Q: The target is a transferase hexapeptide (six repeat-containing protein) from Desulfopila aestuarii, possibly a single domain of it.

Target sequence: MADVEVRGAVIGLRSVIGAGTTINDSVLMGNDYYGTENNDGKRIPPGIGRNCHIEKAIIDKNVSIGDNCYVSPEGKTDGDFSLFCIRDGVIVIPKGTIIAAGTTL

Starting minibinder: SSSVKVYLEALISALEMFMEEIEDSGKYRPEISAILALVRMIRKSKHAKELGPILKKIENAIKYFKKNGDIKDARDFFKEMIREAEKKLKQ

Predicted structure:
Amino acid sequence: MADVEVRGAVIGLRSVIGAGTTINDSVLMGNDYYGTENNDGKRIPPGIGRNCHIEKAIIDKNVSIGDNCYVSPEGKTDGDFSLFCIRDGVIVIPKGTIIAAGTTL
Amino acid sequence: SSSVKVYLEALISALEMFMEEIEDSGKYRPEISAILALVRMIRKSKHAKELGPILKKIENAIKYFKKNGDIKDARDFFKEMIREAEKKLKQ
């Protein structure tokens, strides 16, 4: 977790967080395993990439978030979205979800 | 409701991770912190009343485990809480 800023957040077991990432007022449930390189290279390992901003979020287990992502309920109302939902001003990313690098939720 | 479903699924995931980790490594403190943080978030939601009974049972089980340290009892309590949450998902 070098060069990671965390405030008001809980970081679960086997969480991987890239440098430059800020996590505020969030719960990261952690991962069942550390990310492993697989033979086909199809998926980002579980974890959060570099230079992300995450706030007011529940990130369920085994979620993969690429570099340069912005995760915040700011400016949105409660509802269902394709990769996540918002409940009571909290963004919830379901288990196993993959968020591509450079995504603003 | 879909909001209740989301919260129950998150609770089940957190409880499952606790049960898996206690069996594999015996380390469980981050999992307890995650469960309690999730309980606190849900209690601040508009669904606090509906989910109150299961949240209270979870909090009581954690309090009992912290006081007594019996890993086997904690596993049994959380298995029952998962079953209760799964039943509520089907309502």
């Amino acid at each position: 977790m070098a060069d990671v800023e965390v405030r008001g957040a809980v970081i679960g077991l086997r969480s991987v967080i890239g440098a430059g990432t800020t996590i505020n007022d969030s719960v990261l449930m952690g991962n069942d395993y550390y990310g492993t390189e697989n033979n086909d290279g199809k998926r980002i390992p579980p974890g959060i990439g570099r230079n992300c901003h995450i706030e007011k979020a529940i990130i369920d287990k085994n979620v993969s978030i690429g570099d340069n992502c912005y995760v915040s309920p700011e400016g949105k109302t409660d509802g269902d979205f394709s990769l996540f939902c918002i409940r009571d001003g909290v963004i919830v990313i379901p288990k196993g979800t993959i968020i591509a690098a450079g995504t603003t939720l | 409701s879909s909001s209740v479903k989301v919260y129950l699924e998150a609770l089940i995931s957190a409880l499952e991770m606790f049960m898996e980790e206690i069996e594999d490594s015996g380390k469980y403190r981050p999992e307890i912190s995650a469960i309690l943080a999730l309980v606190r978030m849900i209690r601040k939601s508009k669904h606090a009343k509906e989910l109150g009974p299961i949240l209270k049972k979870i909090e009581n089980a954690i309090k009992y485990f912290k006081k007594n340290g019996d890993i086997k009892d904690a596993r049994d309590f959380f298995k029952e809480m998962i079953r209760e949450a799964e039943k509520k998902l089907k309502q």

A: The structures and binding effects discussed here are all model predictions, not experimental findings.

Q: Binder S33, in helix 2, only grazes target V10. How does S33F look for binding?

A: Unremarkable, with predicted binding about unchanged. The ring also just grazes V10, while the pose shifts and the binder's N-terminal end trades some contacts for others. The starting design remains the template, meaning the best design so far.

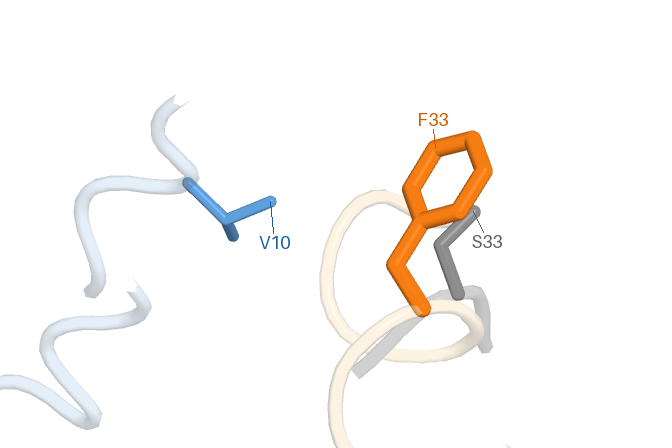
S33F beside target V10, with the old binder laid onto the new pose, the old side chain gray, the new one orange and target residues blue. In every panel, a dashed line is a polar contact in that particular model; the description keeps to bonds found in a majority of the models.

Q: Binder S13, in helix 1, hydrogen-bonds to target D60, while A37 and L38, in helix 2, rest against target V10 and I58. Would S13P+A37M+L38F be expected to raise or lower binding?

A: Lower it, most likely, and the mutant cannot be placed reliably. Proline removes a hydroxyl and may distort the helix, and the larger side chains may crowd the target's strands, but their effects cannot be separated.

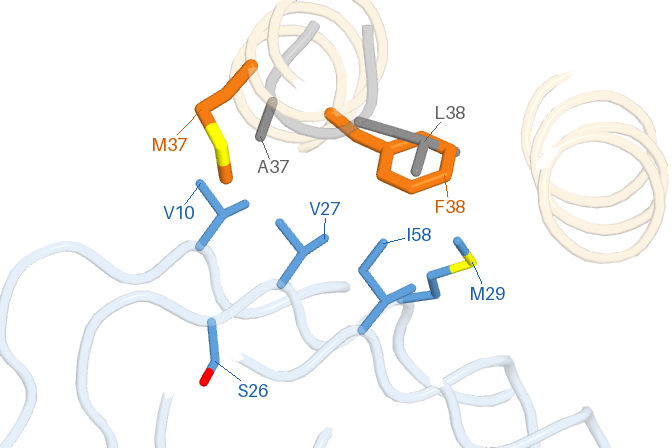
L38F and A37M laid onto the earlier pose, with target V10, S26, V27, M29 and I58.

Q: Binder K46, in a loop, lightly brushes target D88. Does K46E sacrifice binding strength?

A: Yes, predicted strength falls, and the pose becomes uncertain. A plausible cause is that glutamate brings negative charge toward the target's acidic D78 and D88.

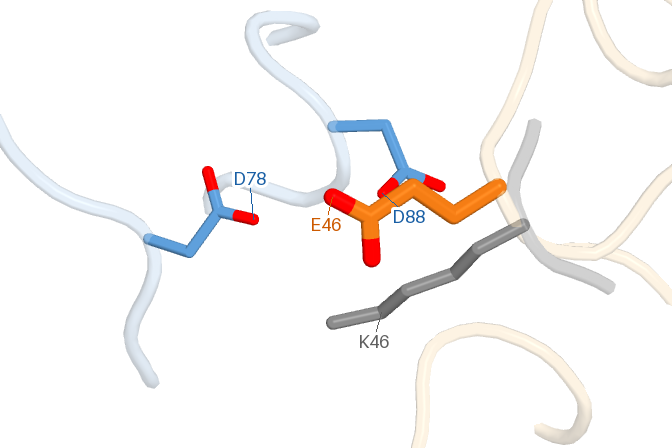
K46E with target D78 and D88.

Q: Binder Y7, in helix 1, lies against target R87 and hydrogen-bonds to D88. If the template acquires Y7H, which direction would binding move?

A: Downward, most likely, with no dependable pose. Histidine's smaller, more polar ring may cover this part of the target less well.

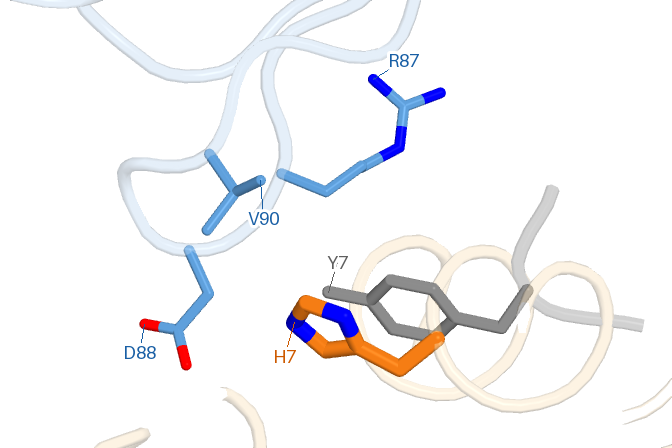
Y7H with target R87, D88 and V90.

Q: Binder E21, in helix 1, touches target L13 and forms a salt bridge with R14. Binder A34, in helix 2, skims target V10 and V27. What happens to binding in the E21D+A34S mutant?

A: It likely stays put, though the pose is too uncertain to show whether the shorter acid still reaches R14. The template is still the starting design.

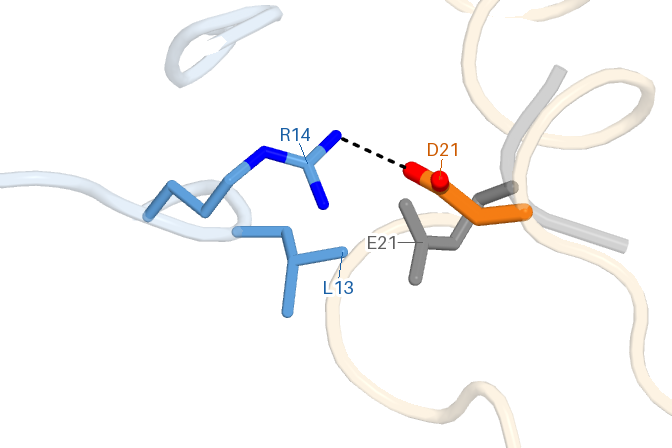
E21D with target L13 and R14.

Q: Binder V6, early in helix 1, sits against target C85 and V92. How does V6P look for binding?

A: Very promising: predicted binding improves greatly, and this becomes the template. Proline keeps both contacts and adds target R87. Nearby, binder Y7 gains target I58, and hydrogen bonds rearrange. Proline is often comfortable in a helix's first turn, so it may steady the helix start while fitting its ring against the target's strands.

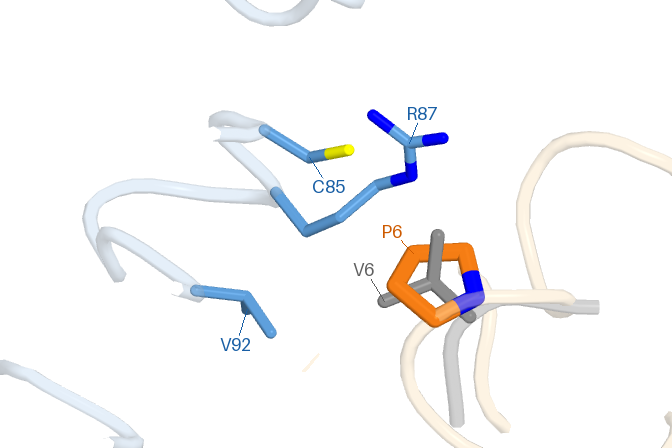
V6P with target C85, R87 and V92.

Q: Binder K27, in the loop before helix 2, has only a glancing contact with target L13. Relative to the template, would K27D be expected to raise or lower binding?

A: Raise it, most likely, so K27D is carried forward. Aspartate is just as marginal against L13. Far away, binder K46 gains a salt bridge to target D78 as binder H47 loses its hydrogen bond there. The local contacts do not explain the gain.

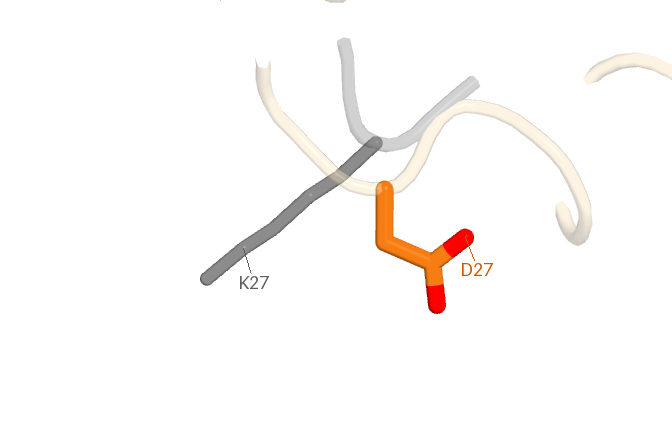
K27D, with no target residue close enough to be drawn.

Q: Binder A10, in helix 1, touches target M29, and its backbone hydrogen-bonds to D60. Does A10P sacrifice binding strength?

A: No, predicted strength is preserved, without a gain to carry forward. Proline meets target M29, I58 and D60 but has no amide hydrogen to donate. Extra contact may offset the lost bonds, which also include binder K46's bridge to target D78.

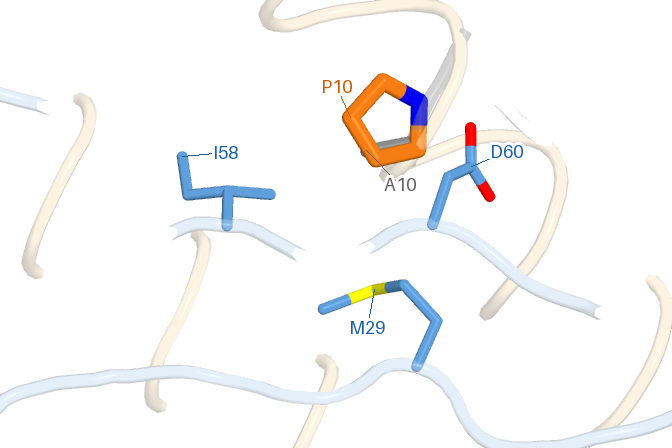
A10P with target M29, I58 and D60.

Q: Binder Y7 now contacts target I58, R87 and D88. In helix 2, P30 touches target L13, and A34 is only loosely near target V10, G12, V27, L28 and M29. If the template acquires Y7F+P30V+A34V, which direction would binding move?

A: Upward, most likely, and all three join the template. F7 gives up the hydrogen bond to target D88, keeps I58 and R87, and adds V92. V30 covers target G12 and L13, and V34 settles against M29. Better nonpolar contact is a reasonable explanation, though this mutant alone cannot assign credit.

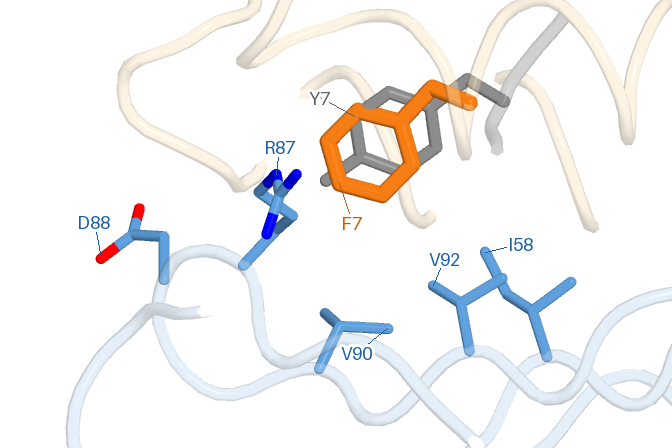
Y7F with target I58, R87, D88, V90 and V92.

Q: Binder D27 and E31, the latter in helix 2, both lean on target L13 in this template. What happens to binding in the D27E+E31Q mutant?

A: It likely stays put, so the template stands. E27 still meets L13, while Q31 leaves it and just brushes target M29. Neither original acid had a salt bridge to lose, which may explain the tolerance.

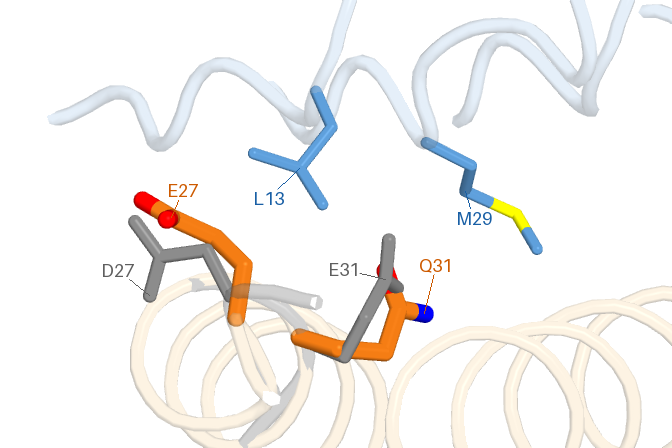
D27E and E31Q with target L13 and M29.

Q: Binder V34 rests on target M29. How does reverting it with V34A look for binding?

A: Poor; predicted binding deteriorates. Alanine loses M29 and only skims target V10 and V27. This isolates valine as a contributor in the template, probably because it fills nonpolar space that a methyl group leaves open.

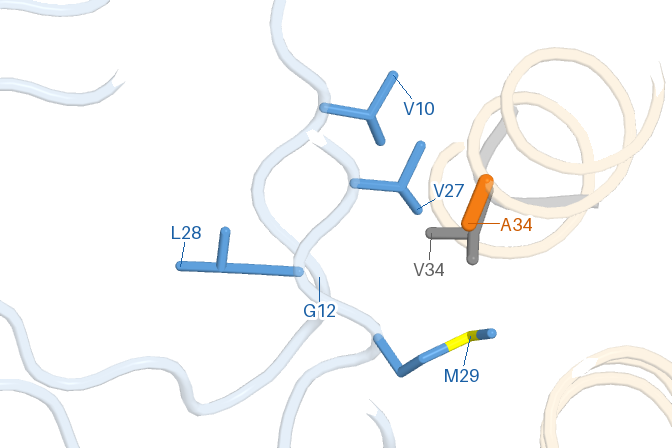
V34A with target V10, G12, V27, L28 and M29.

Q: Binder M17, in helix 1, spans target M29, G30, N31 and K61. Loop residue S45 touches target D88, and E80, in helix 4, has no lasting target contact. Would M17T+S45L+E80K be expected to raise or lower binding?

A: Neither; it would likely leave binding unchanged, and the template stays. T17 replaces broad contact with a hydrogen bond to target K61, L45 touches D88 and V90, and K80 remains out of contact. Gains and losses may cancel.

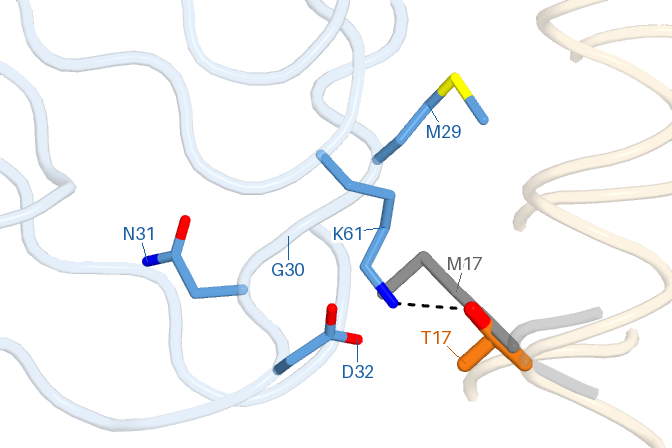
M17T with target M29, G30, N31, D32 and K61.

Q: Binder S3, in the N-terminal loop, hydrogen-bonds through its backbone to target R87. Binder E20, in helix 1, sits near the like-charged target D32. Does S3Y+E20R sacrifice binding strength?

A: No, predicted strength improves, and both enter the template. Y3 keeps the backbone bond, lies against target D78 and R87, and hydrogen-bonds to D78 and D88. R20 forms a salt bridge with target D32 and bonds to its backbone, though it also nears the positive R14. Binder S45 and H47 gain hydrogen bonds to target D88. Both mutations seem suited to these acidic loops, but their shares are unknown.

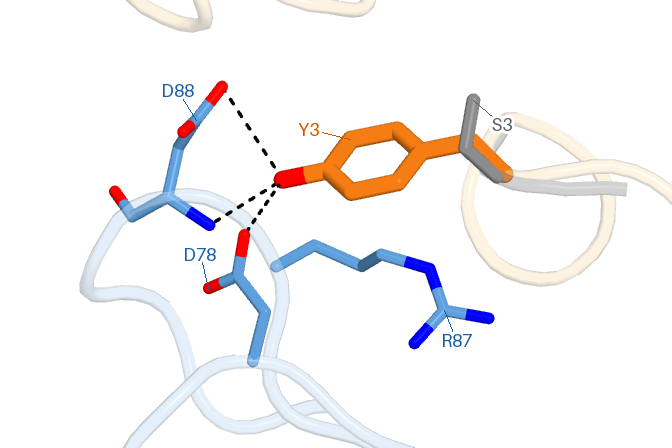
S3Y with target D78, R87 and D88.

Q: Binder P6 nestles against target C85, R87 and V92, and L38 against target I58. If the template acquires P6A+L38R, which direction would binding move?

A: Sharply downward, most likely, and the binder has no trustworthy placement. Alanine removes the proline ring, while arginine puts a charge against a nonpolar strand surface. Either or both could be responsible.

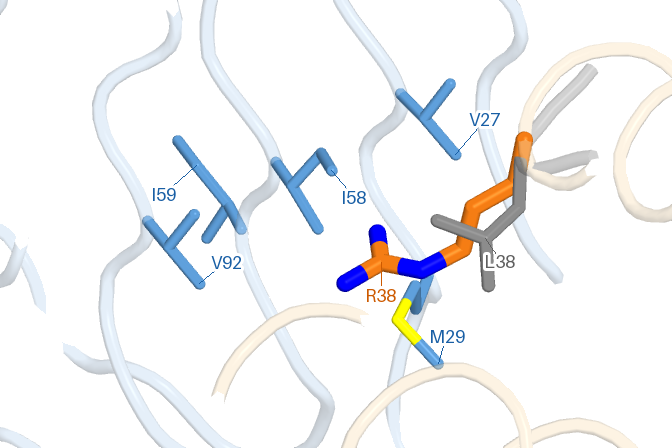
L38R laid onto the earlier pose, with target V27, M29, I58, I59 and V92.

Q: Binder F7 lies across target I58, R87 and V92. What happens to binding in the F7T mutant?

A: It likely goes down. Threonine hardly reaches V92 and loses the other partners, and binder Y3 and H47 shed contacts too. Together with Y7H, this suggests that the position needs a large, mostly nonpolar ring.

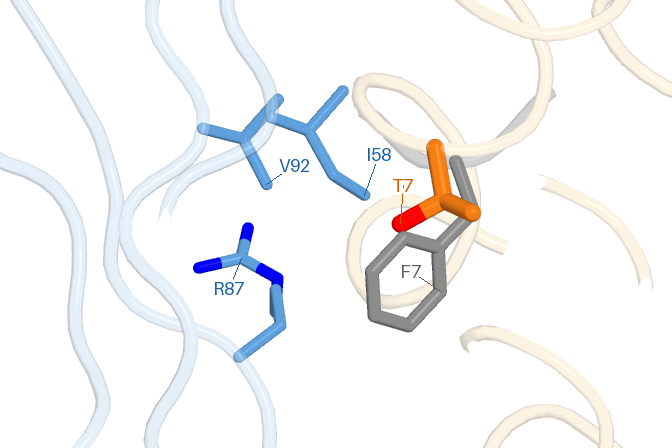
F7T with target I58, R87 and V92.

Q: In the current template, binder V34 contacts target V10 and M29. How does V34W look for binding?

A: Poor; modelled binding weakens. Tryptophan reaches target G12, L13 and M29, but binder V30 loses G12 and L13, and binder M17 loses M29. The bulky ring appears to displace its neighbors.

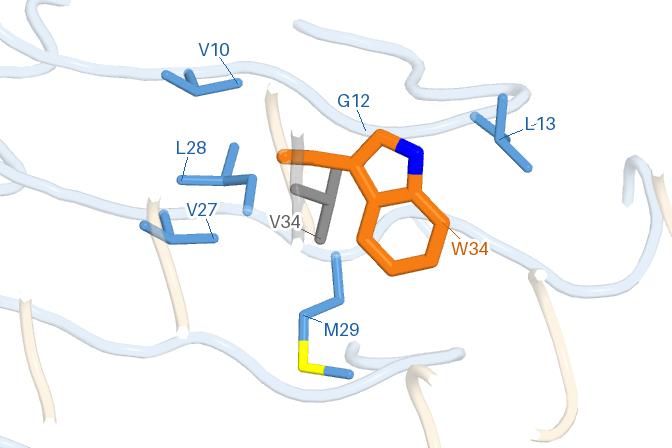
V34W with target V10, G12, L13, V27, L28 and M29.

Q: Binder A14, in helix 1, just brushes target M29, while V34 meets target V10 and M29. Would A14V+V34Y be expected to raise or lower binding?

A: Lower it greatly, most likely. V14 still only brushes M29. Y34 leaves M29, lies along target V10, I11 and G12, and hydrogen-bonds to the backbone of I11 and L13. Meanwhile, binder F7 loses target V92, and binder R20 moves from target R14 toward the similarly positive K61. Crowding at position 34 would fit the tryptophan result, but A14V may contribute.

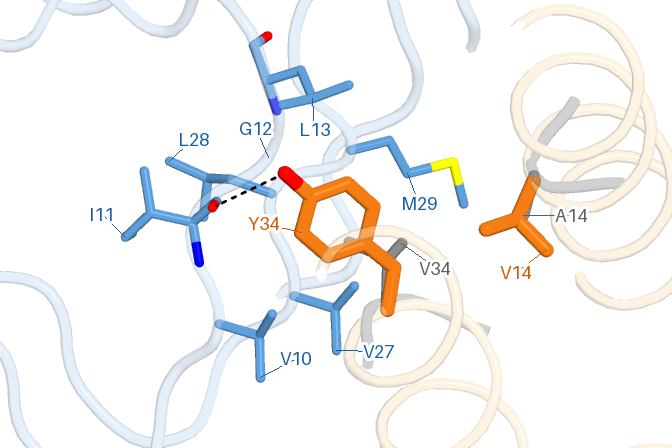
V34Y and A14V with target V10, I11, G12, L13, V27, L28 and M29.

Q: Binder A10 now sits loosely beside target M29, I58 and D60. Does A10V sacrifice binding strength?

A: No, predicted strength is preserved, and the template stands. Valine engages those residues more closely, but binder M17 loses target G30 and N31. As with proline here, added contact seems to be offset elsewhere.

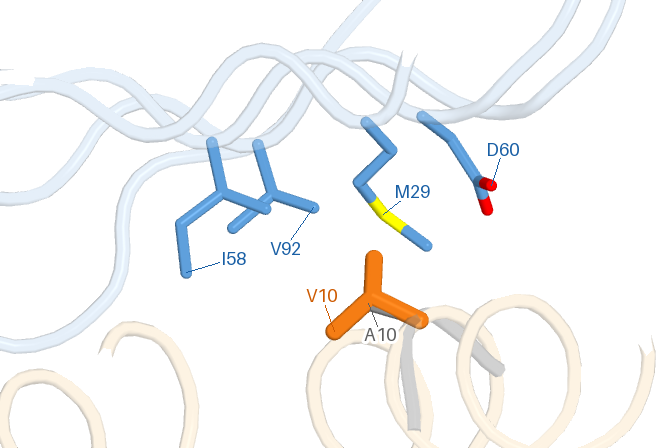
A10V with target M29, I58, D60 and V92.

Q: Which design comes out best overall?

A: The one carrying S3Y+V6P+Y7F+E20R+K27D+P30V+A34V, which has a confidently modelled interface and is predicted to bind far better than the start.

Final sequence: SSYVKPFLEALISALEMFMREIEDSGDYRVEISVILALVRMIRKSKHAKELGPILKKIENAIKYFKKNGDIKDARDFFKEMIREAEKKLKQ

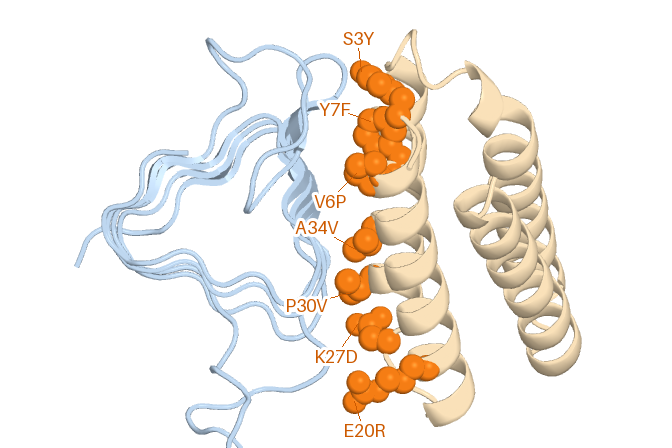
The whole final complex, with the target pale blue, the binder pale orange and side chains that differ from the start as orange spheres.

Q: What does this target want from a binder?

A: The predictions favor well-fitted nonpolar side chains over the target's strands. That means proline at binder position 6 against target C85, R87 and V92, a phenyl ring at 7 over I58, R87 and V92, and valine at 34 between V10 and M29. Binder V30, A37, L38 and M41 extend that surface, although none is tested alone.

Around the target's acidic loops, they favor complementary polar groups: binder Y3 toward D78 and D88 together with R20 toward D32, supported by S45, K46 and H47 around D88. The model also retains binder S13 against target D60, M17 along M29 to N31, and E21 against R14. Aspartate at binder 27 is preferred to lysine for unclear reasons, while positions 10 and 33 tolerate the changes tried.

The predictions disfavor glutamate at binder 46, a small or polar replacement for the ring at 7, and either shrinking V34 or swapping it for a bulky aromatic. Proline at 13, larger residues at 37 and 38, and arginine at 38 also deserve caution, though each appears only alongside other mutations.